# Designing a minibinder against the Heimdallarchaeum UPF0235 protein K9W46_05680

Target sequence, which may be one domain of the protein: MQQQQDSLPKYKVRKLFSHPYFSIKKQSIFLKIYVKTRSPKEKIVVEEDKVVVFVKKPPDKGKANKEIISFLSKELNCSSNDIEIVSGMKSHFKTLKIDNKSEEEIIKFLERFKE

Starting binder, 63 residues: SAPPLSLKATFAQMRAESRINRALEKGWVKSKKLLERIIRAAENPGTSARELNEILAEIKREQ

This is the structural model for those sequences.
Amino acid sequence: MQQQQDSLPKYKVRKLFSHPYFSIKKQSIFLKIYVKTRSPKEKIVVEEDKVVVFVKKPPDKGKANKEIISFLSKELNCSSNDIEIVSGMKSHFKTLKIDNKSEEEIIKFLERFKE
Amino acid sequence: SAPPLSLKATFAQMRAESRINRALEKGWVKSKKLLERIIRAAENPGTSARELNEILAEIKREQ
Repeated sequence: MQQQQDSLPKYKVRKLFSHPYFSIKKQSIFLKIYVKTRSPKEKIVVEEDKVVVFVKKPPDKGKANKEIISFLSKELNCSSNDIEIVSGMKSHFKTLKIDNKSEEEIIKFLERFKE
Repeated sequence: SAPPLSLKATFAQMRAESRINRALEKGWVKSKKLLERIIRAAENPGTSARELNEILAEIKREQ
């Protein structure tokens, strides 16, 4: 049987592992969150099956969405321009596209908030 | 049905997965056999952190 180590393409552009809270596509992180609005304070709680983000603003007219981006950019120490809601604009379940953060940085971030 | 993983086990699995992804990115996985093993692990949602760390050890041995 022929060993083909040198003929294989460098396997670096394809994500292989799907993480329970986020995925990686085209060097961007796609973080799944569940949003609770109208909370008395901002906080993040990692549960076994979801990441819960509590924000103070109501859901109306994108107010909670703006707070989510502002709050998470501060907690991740990145620009608000690095975070975009790409799914679930009107849903409690949202997907955030996060740029300029590594897989390891996101894992460390989430680990800060596990209960 | 199986109970969900604990948070400790979930993060151990995530750290091992991240290390394998980095090894792929750096080109440390050079054999087709090892790549196929990694693909099978990624397709199996029940793959444990222990099993993933065994793959990492094999990557190191083949370097």

The site has two neighboring parts. The binder's first helix lies across the target's Tyr21, Phe22, Val46 and a helix running through Glu103, Ile107 and Glu111. Next to this, the target loop bearing Leu16 and Phe17 meets side chains from all three binder helices.

Every structure and binding effect described here is computed, and nothing has been measured. Each design makes one swap in the current lead, initially the starting binder, and that swap is carried forward only if predicted binding improves.

## 1. What does phenylalanine in place of Leu24 do?

The binder's Leu24, in the first helix, rests against the target's Leu16. The swap is predicted to be tolerated. The ring keeps that contact and reaches the target's Arg14, while binder Ile38 also meets Leu16. Either hydrophobic side chain seems adequate here.

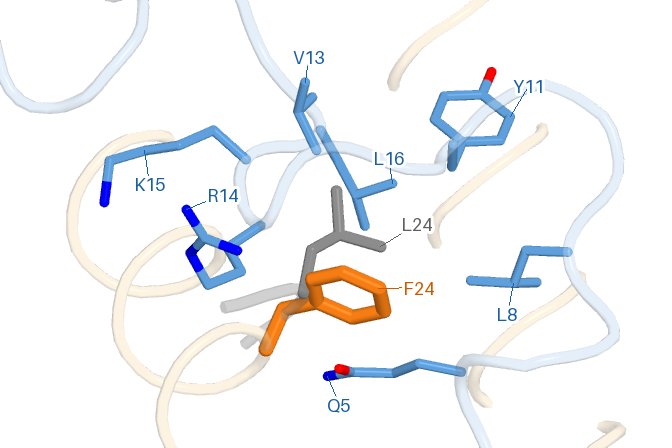
Phenylalanine in place of binder Leu24 near target Arg14 and Leu16, with the old side chain gray, the new one orange and target residues blue. These views use one predicted model apiece and draw its polar contacts as dashes; a bond that most other predictions lack is treated as absent in the text.

## 2. How does phenylalanine in place of Lys30 fare?

Lys30 sits in a binder loop and makes no lasting contact with the target. Computed binding stays about level. The phenylalanine finds no partner either, which probably explains the result, although some contacts shift around the start of the binder's first helix.

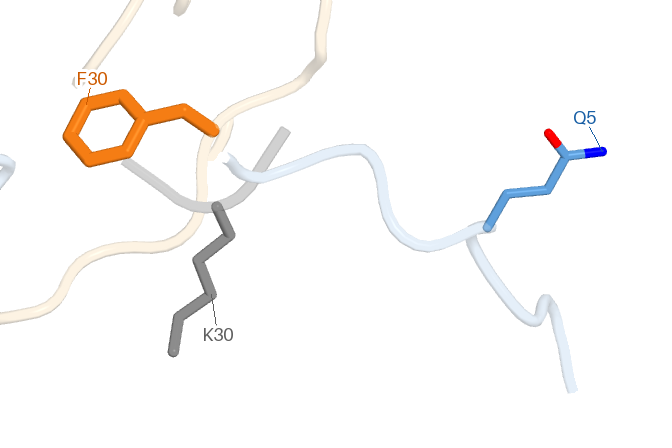
Phenylalanine in place of binder Lys30, with target Gln5.

## 3. What happens with glutamine in place of Lys32?

From the binder's second helix, Lys32 leans on the target's Leu8. There is no clear predicted gain or loss. Glutamine only grazes the target's Ser7 and Leu8, suggesting that neither the lysine's charge nor its contact contributes much.

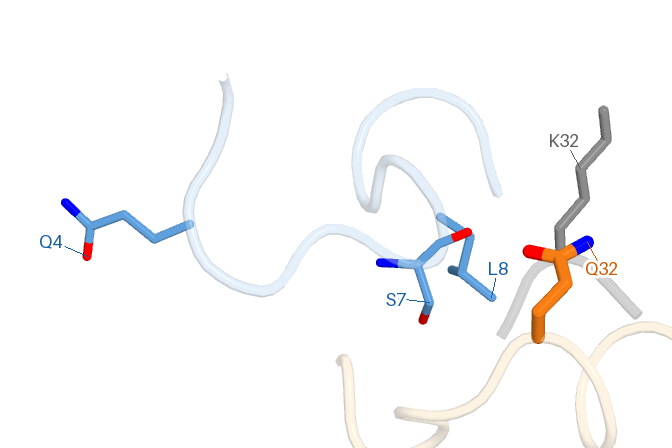
Glutamine in place of binder Lys32, near target Gln4, Ser7 and Leu8.

## 4. Does threonine in place of Leu5 matter?

Leu5, in the binder's opening loop, just brushes the target's Glu48. Threonine is predicted to be tolerated. Its modelled position is uncertain, so little can be said about its contacts, but the leucine appears dispensable.

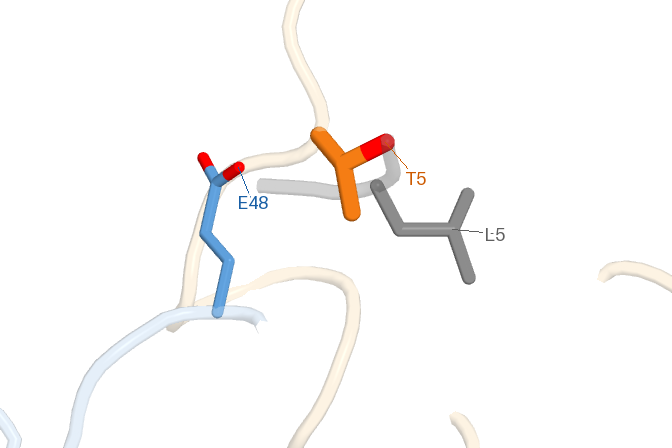
Threonine in place of binder Leu5, with target Glu48.

## 5. What comes of tyrosine in place of Ala42?

The binder's small Ala42, in the second helix, lies against the target's Leu16 and Phe17. Computed binding hardly moves. The tyrosine cannot be placed reliably, so whether its ring engages the target loop remains open.

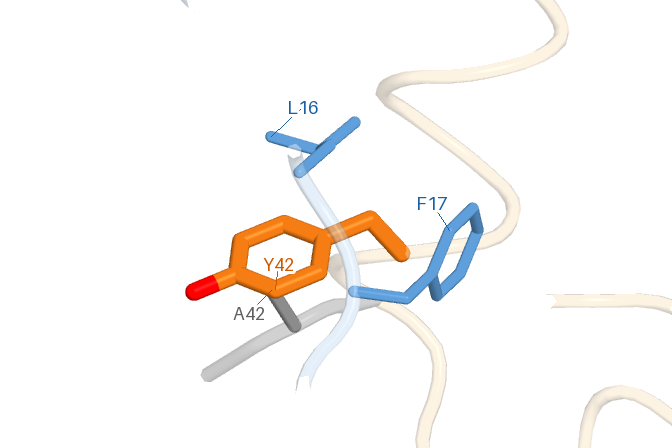
Tyrosine in place of binder Ala42, beside target Leu16 and Phe17.

## 6. How does histidine in place of Arg15 affect binding?

Arg15, in the binder's first helix, forms a salt bridge with the target's Glu111. The swap is predicted to be advantageous, and this design becomes the current lead. Histidine hydrogen-bonds to the same glutamate and also settles against the target's Ile107. Elsewhere, binder Glu25 gains a salt bridge with target Lys15. A more compact side chain may fit this partly hydrophobic stretch of target helix better than a long, charged one.

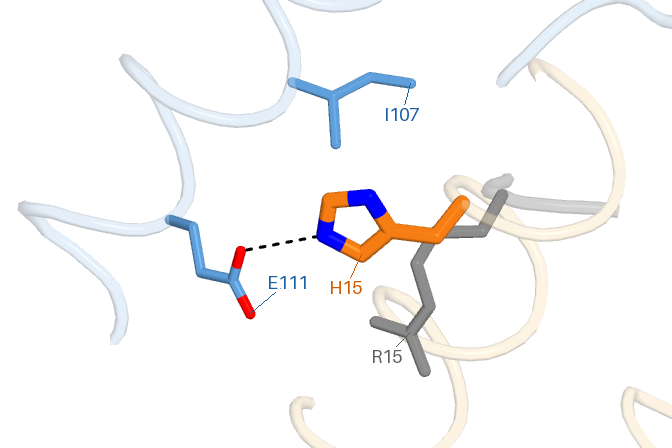
Histidine in place of binder Arg15, with target Ile107 and Glu111.

## 7. What follows from arginine in place of Glu25?

The binder's Glu25, late in the first helix, pairs with the target's Lys15. Reversing its charge is predicted to be tolerated. Arginine forms a salt bridge with the target's Glu103 instead. Binder Ser18 gains a hydrogen bond to target Glu104, while binder Asn21 loses its packing against Glu103. With both charges available nearby, one pairing may simply substitute for another.

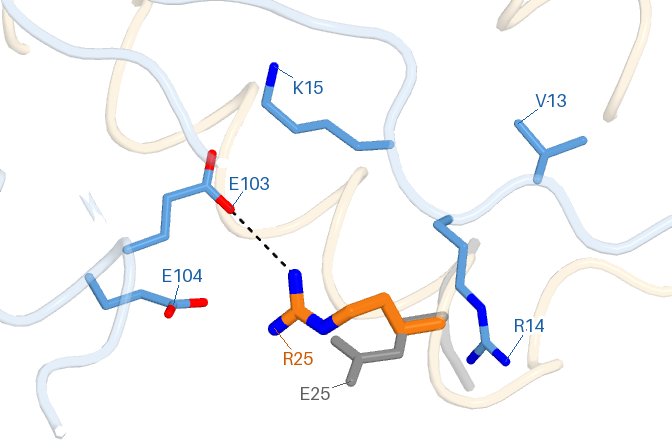
Arginine in place of binder Glu25, near target Arg14, Lys15, Glu103 and Glu104.

## 8. And what about methionine in place of Glu25?

The current lead still has Glu25 and its salt bridge to the target's Lys15. With methionine, computed binding is essentially unchanged. The new side chain lies along the target's Arg14 and Lys15, so the binder apparently needs no charge at this position.

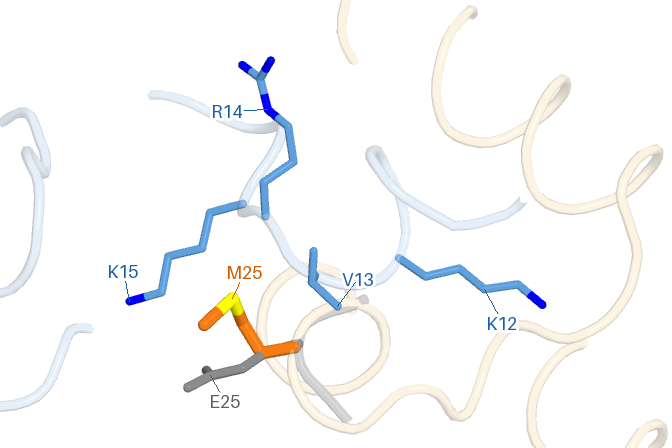
Methionine in place of binder Glu25, with target Arg14 and Lys15.

## 9. What is the effect of aspartate in place of Ser18?

Ser18, midway along the binder's first helix, sits against the target's Glu103. Computed binding goes down, and the serine stays. The aspartate's placement is unreliable, so any explanation is tentative, but a negative charge this close to the target's Glu103 and Glu104 would plausibly be repelled.

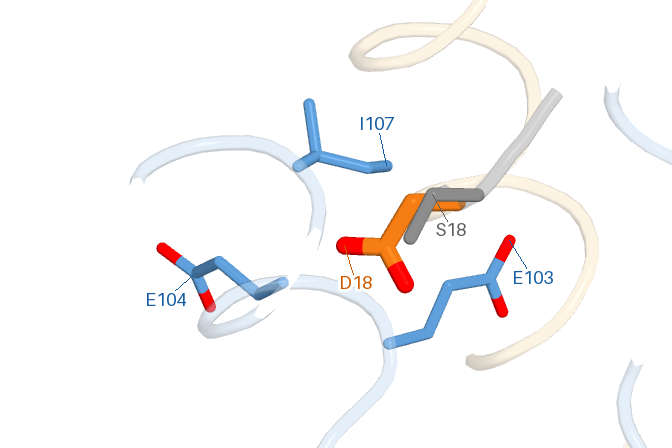
Aspartate in place of binder Ser18, near target Glu103, Glu104 and Ile107.

## 10. How does glutamine in place of Ala42 turn out?

The binder's Ala42 offers only a methyl group to the target's Leu16 and Phe17. The result is a predicted gain, and Gln42 joins His15 in the current lead. Glutamine keeps the Phe17 contact and hydrogen-bonds to the backbone of the target's Lys15.

Nearby, binder Asn21 and Glu25 come to rest against target Leu16. Asn21 gives up its contact with target Lys15 and a hydrogen bond to the Leu16 backbone, and Glu25 loses its salt bridge. Since tyrosine at position 42 brings no predicted benefit, the flexible amide's reach to the backbone probably matters more than bulk.

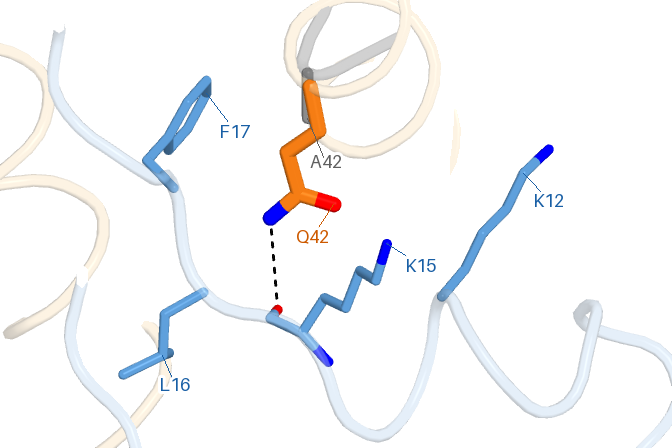
Glutamine in place of binder Ala42, with target Lys15, Leu16 and Phe17.

## 11. What changes with leucine in place of His15?

In the current lead, the binder's His15 touches the target's Ile107 and hydrogen-bonds to its Glu104 and Glu111. Leucine is predicted to be tolerated, and histidine is retained. The leucine lies against Glu104, and binder Arg19 forms a salt bridge with that glutamate, though it also approaches the target's positive Lys108. The histidine's hydrogen bonds thus look replaceable. Its edge over arginine may come from being shorter and largely uncharged, traits that leucine shares.

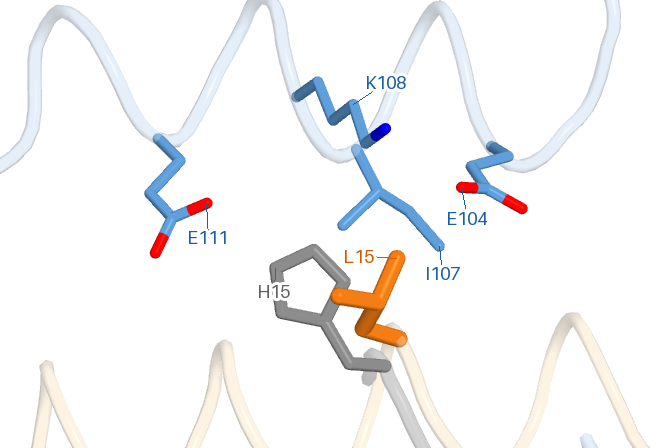
Leucine in place of binder His15, with target Glu104, Ile107, Lys108 and Glu111.

## 12. Where does lysine in place of Glu17 take the design?

Glu17, in the binder's first helix, lies against the target's Phe17 and His19 and hydrogen-bonds to the histidine. Computed binding goes up sharply, so Lys17 is carried forward with His15 and Gln42. Lysine keeps only the Phe17 contact, while the distant binder Pro4 meets target Glu48. These contacts do not explain so large a change. Lysine's longer hydrocarbon stem or positive charge may suit the aromatic ring, but that is conjecture.

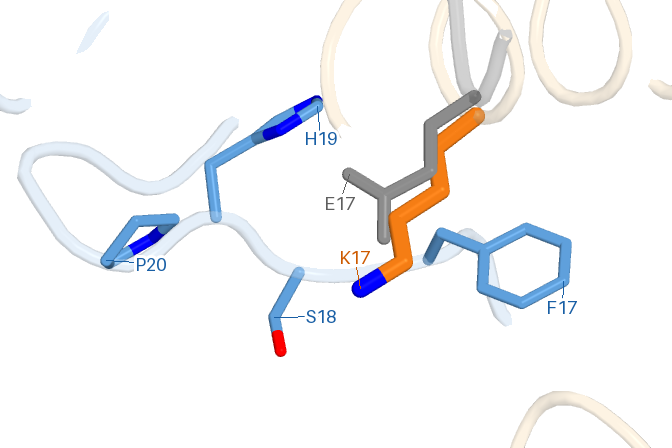
Lysine in place of binder Glu17, with target Phe17, Ser18, His19 and Pro20.

## 13. What does leucine in place of Asn21 bring?

Asn21, in the binder's first helix, touches the target's Leu16, Phe17 and Glu103, hydrogen-bonding to both the Phe17 backbone and Glu103. The swap gives a large predicted loss. Leucine contacts the target's Val13 and Phe17 but can form neither bond, and binder Leu24 and Glu25 lose touch with target Leu16. New contacts elsewhere do not compensate. The asparagine's amide probably ties the target's loop and helix to the binder at a single point.

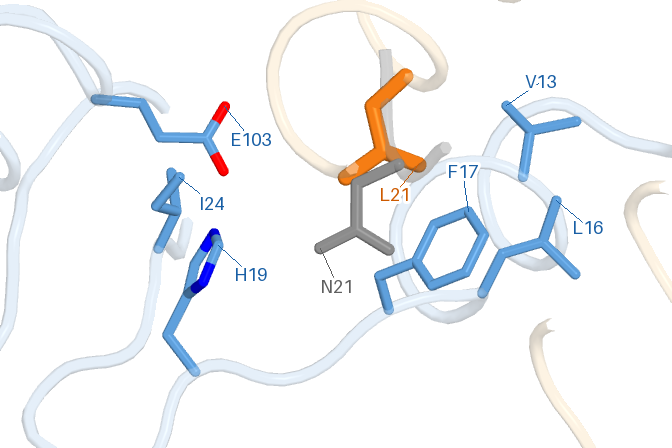
Leucine in place of binder Asn21, with target Val13, Leu16, Phe17 and Glu103.

## 14. How does tyrosine in place of Asn21 compare?

The current lead retains Asn21, bonded to the target's Glu103 and Phe17 backbone. Tyrosine is predicted to be severely damaging. It lies against the target's Arg14 and Leu16 and reproduces neither hydrogen bond, while binder Ala41 parts from target Phe17. Together with the leucine result, this suggests a need for a small polar group of the right geometry, which a hydroxyl on a long ring cannot supply.

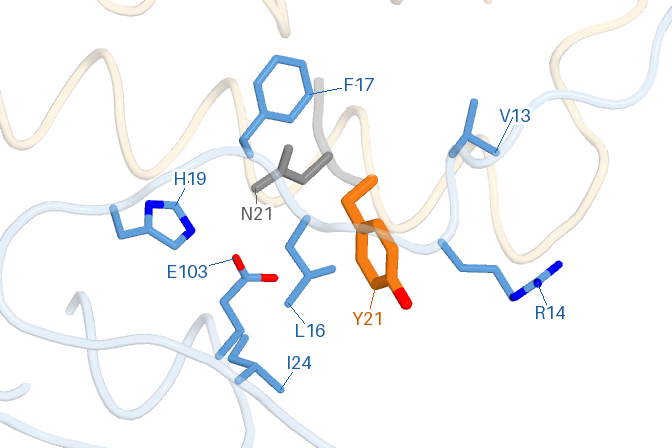
Tyrosine in place of binder Asn21, with target Arg14, Leu16, Phe17 and Glu103.

## 15. What happens with proline in place of Glu25?

The binder's Glu25 now rests against the target's Leu16. Proline brings neither a clear predicted gain nor a loss. It makes no persistent target contact, and binder Leu24 also leaves Leu16. However, binder Gly27 gains a backbone-to-backbone hydrogen bond with target Val13, and binder Lys17 reaches the target's His19 and Ser18 backbone. Proline often disrupts helices, but may be accommodated this close to the helix end.

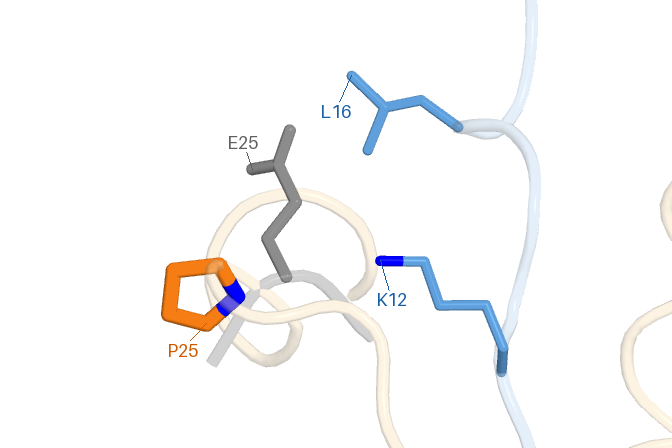
Proline in place of binder Glu25, with target Lys12 and Leu16.

## 16. Does methionine in place of Leu35 make a difference?

Leu35, in the binder's second helix, has only a glancing contact with the target's Tyr11. Computed binding holds steady. Methionine has no consistent target partner, so this looks like an exchange of similar side chains at the margin of the site.

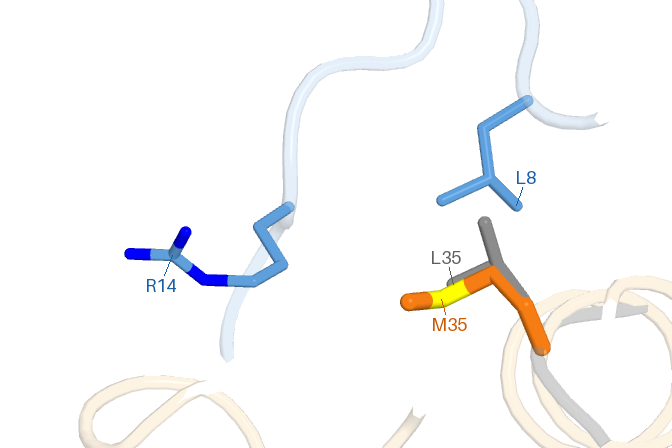
Methionine in place of binder Leu35, with the old binder laid onto the new pose and target Leu8 and Arg14 drawn.

## 17. What results from arginine in place of Phe11?

Phe11, in the binder's first helix, nestles among the target's Tyr21, Val46, Ile107, Leu110, Glu111 and Lys114. Computed binding goes down steeply. Arginine retains packing only against Glu111 and puts its positive charge near Lys114. Binder Leu7 also loses that lysine, and binder Met14 loses the target's Phe22. The likely cause is a vacated hydrophobic pocket, compounded by charge repulsion.

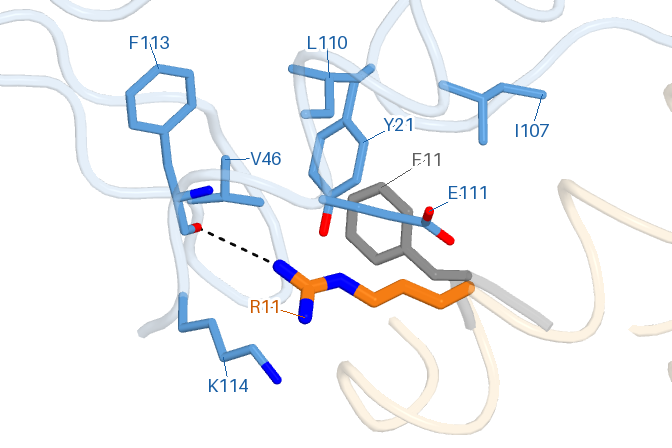
Arginine in place of binder Phe11, with target Tyr21, Val46, Ile107, Leu110, Glu111 and Lys114.

## 18. How does arginine in place of Val29 fare?

Val29, in the loop after the binder's first helix, lightly brushes the target's Tyr11. The swap is predicted to be damaging and is not kept. Arginine finds no stable partner on the target, while binder Lys17 gains contacts with the target's His19 and Ser18 backbone. The contacts do not account for the loss; valine may help shape the binder's own loop.

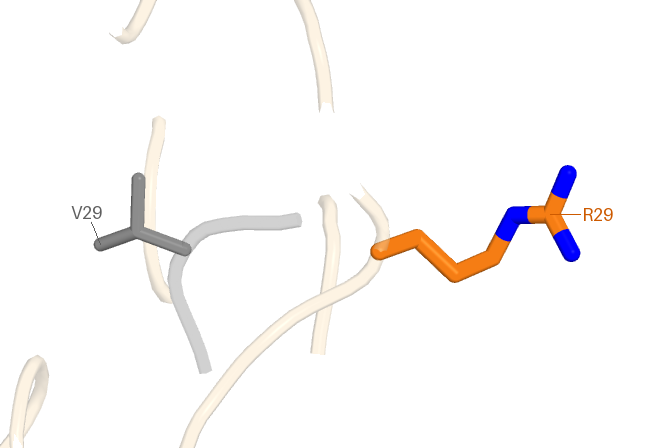
Arginine in place of binder Val29, with the old binder laid onto the new pose and no target residue close enough to draw.

## Which design comes out best?

The best is design 12, which carries histidine in place of Arg15, lysine in place of Glu17 and glutamine in place of Ala42. It shows a large predicted gain over the starting binder, and its interface is modelled with confidence.

Final binder: SAPPLSLKATFAQMHAKSRINRALEKGWVKSKKLLERIIRAQENPGTSARELNEILAEIKREQ

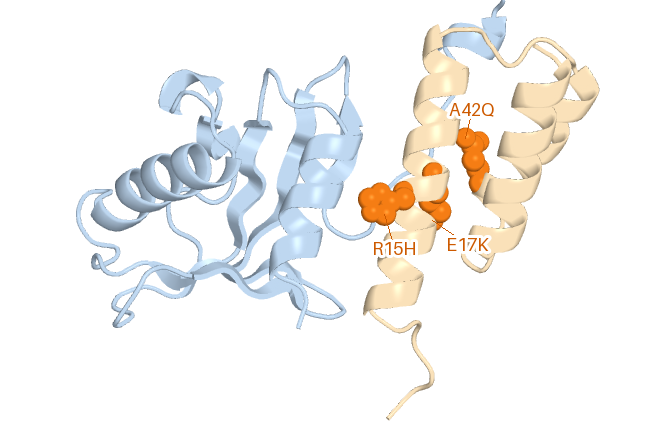
The whole final complex, with the target pale blue, the binder pale orange and the side chains that differ from the start as orange spheres.

## What does this target want from a binder?

The predictions favor two anchors on the binder's first helix. One is a large hydrophobic side chain, Phe11, in the pocket lined by the target's Tyr21, Val46, Ile107 and Leu110. The other is a small amide, Asn21, linking the target's Phe17 backbone and Glu103.

Around the target's Phe17, they favor binder Lys17 over glutamate, and binder Gln42 reaching the backbone of target Lys15. The binder's Ile20, Ile38, Ala41 and Leu52 also surround that ring, and its Met14 lies beside target Tyr21 and Phe22, though none of these is varied. Facing the target's glutamate-rich helix, histidine or leucine suits binder position 15, and neutral serine suits position 18.

The predictions argue against arginine at binder positions 11 and 29, leucine or tyrosine at 21, and aspartate at 18. Binder positions 5, 24, 25, 30, 32 and 35 accept the swaps tried with little change in computed binding.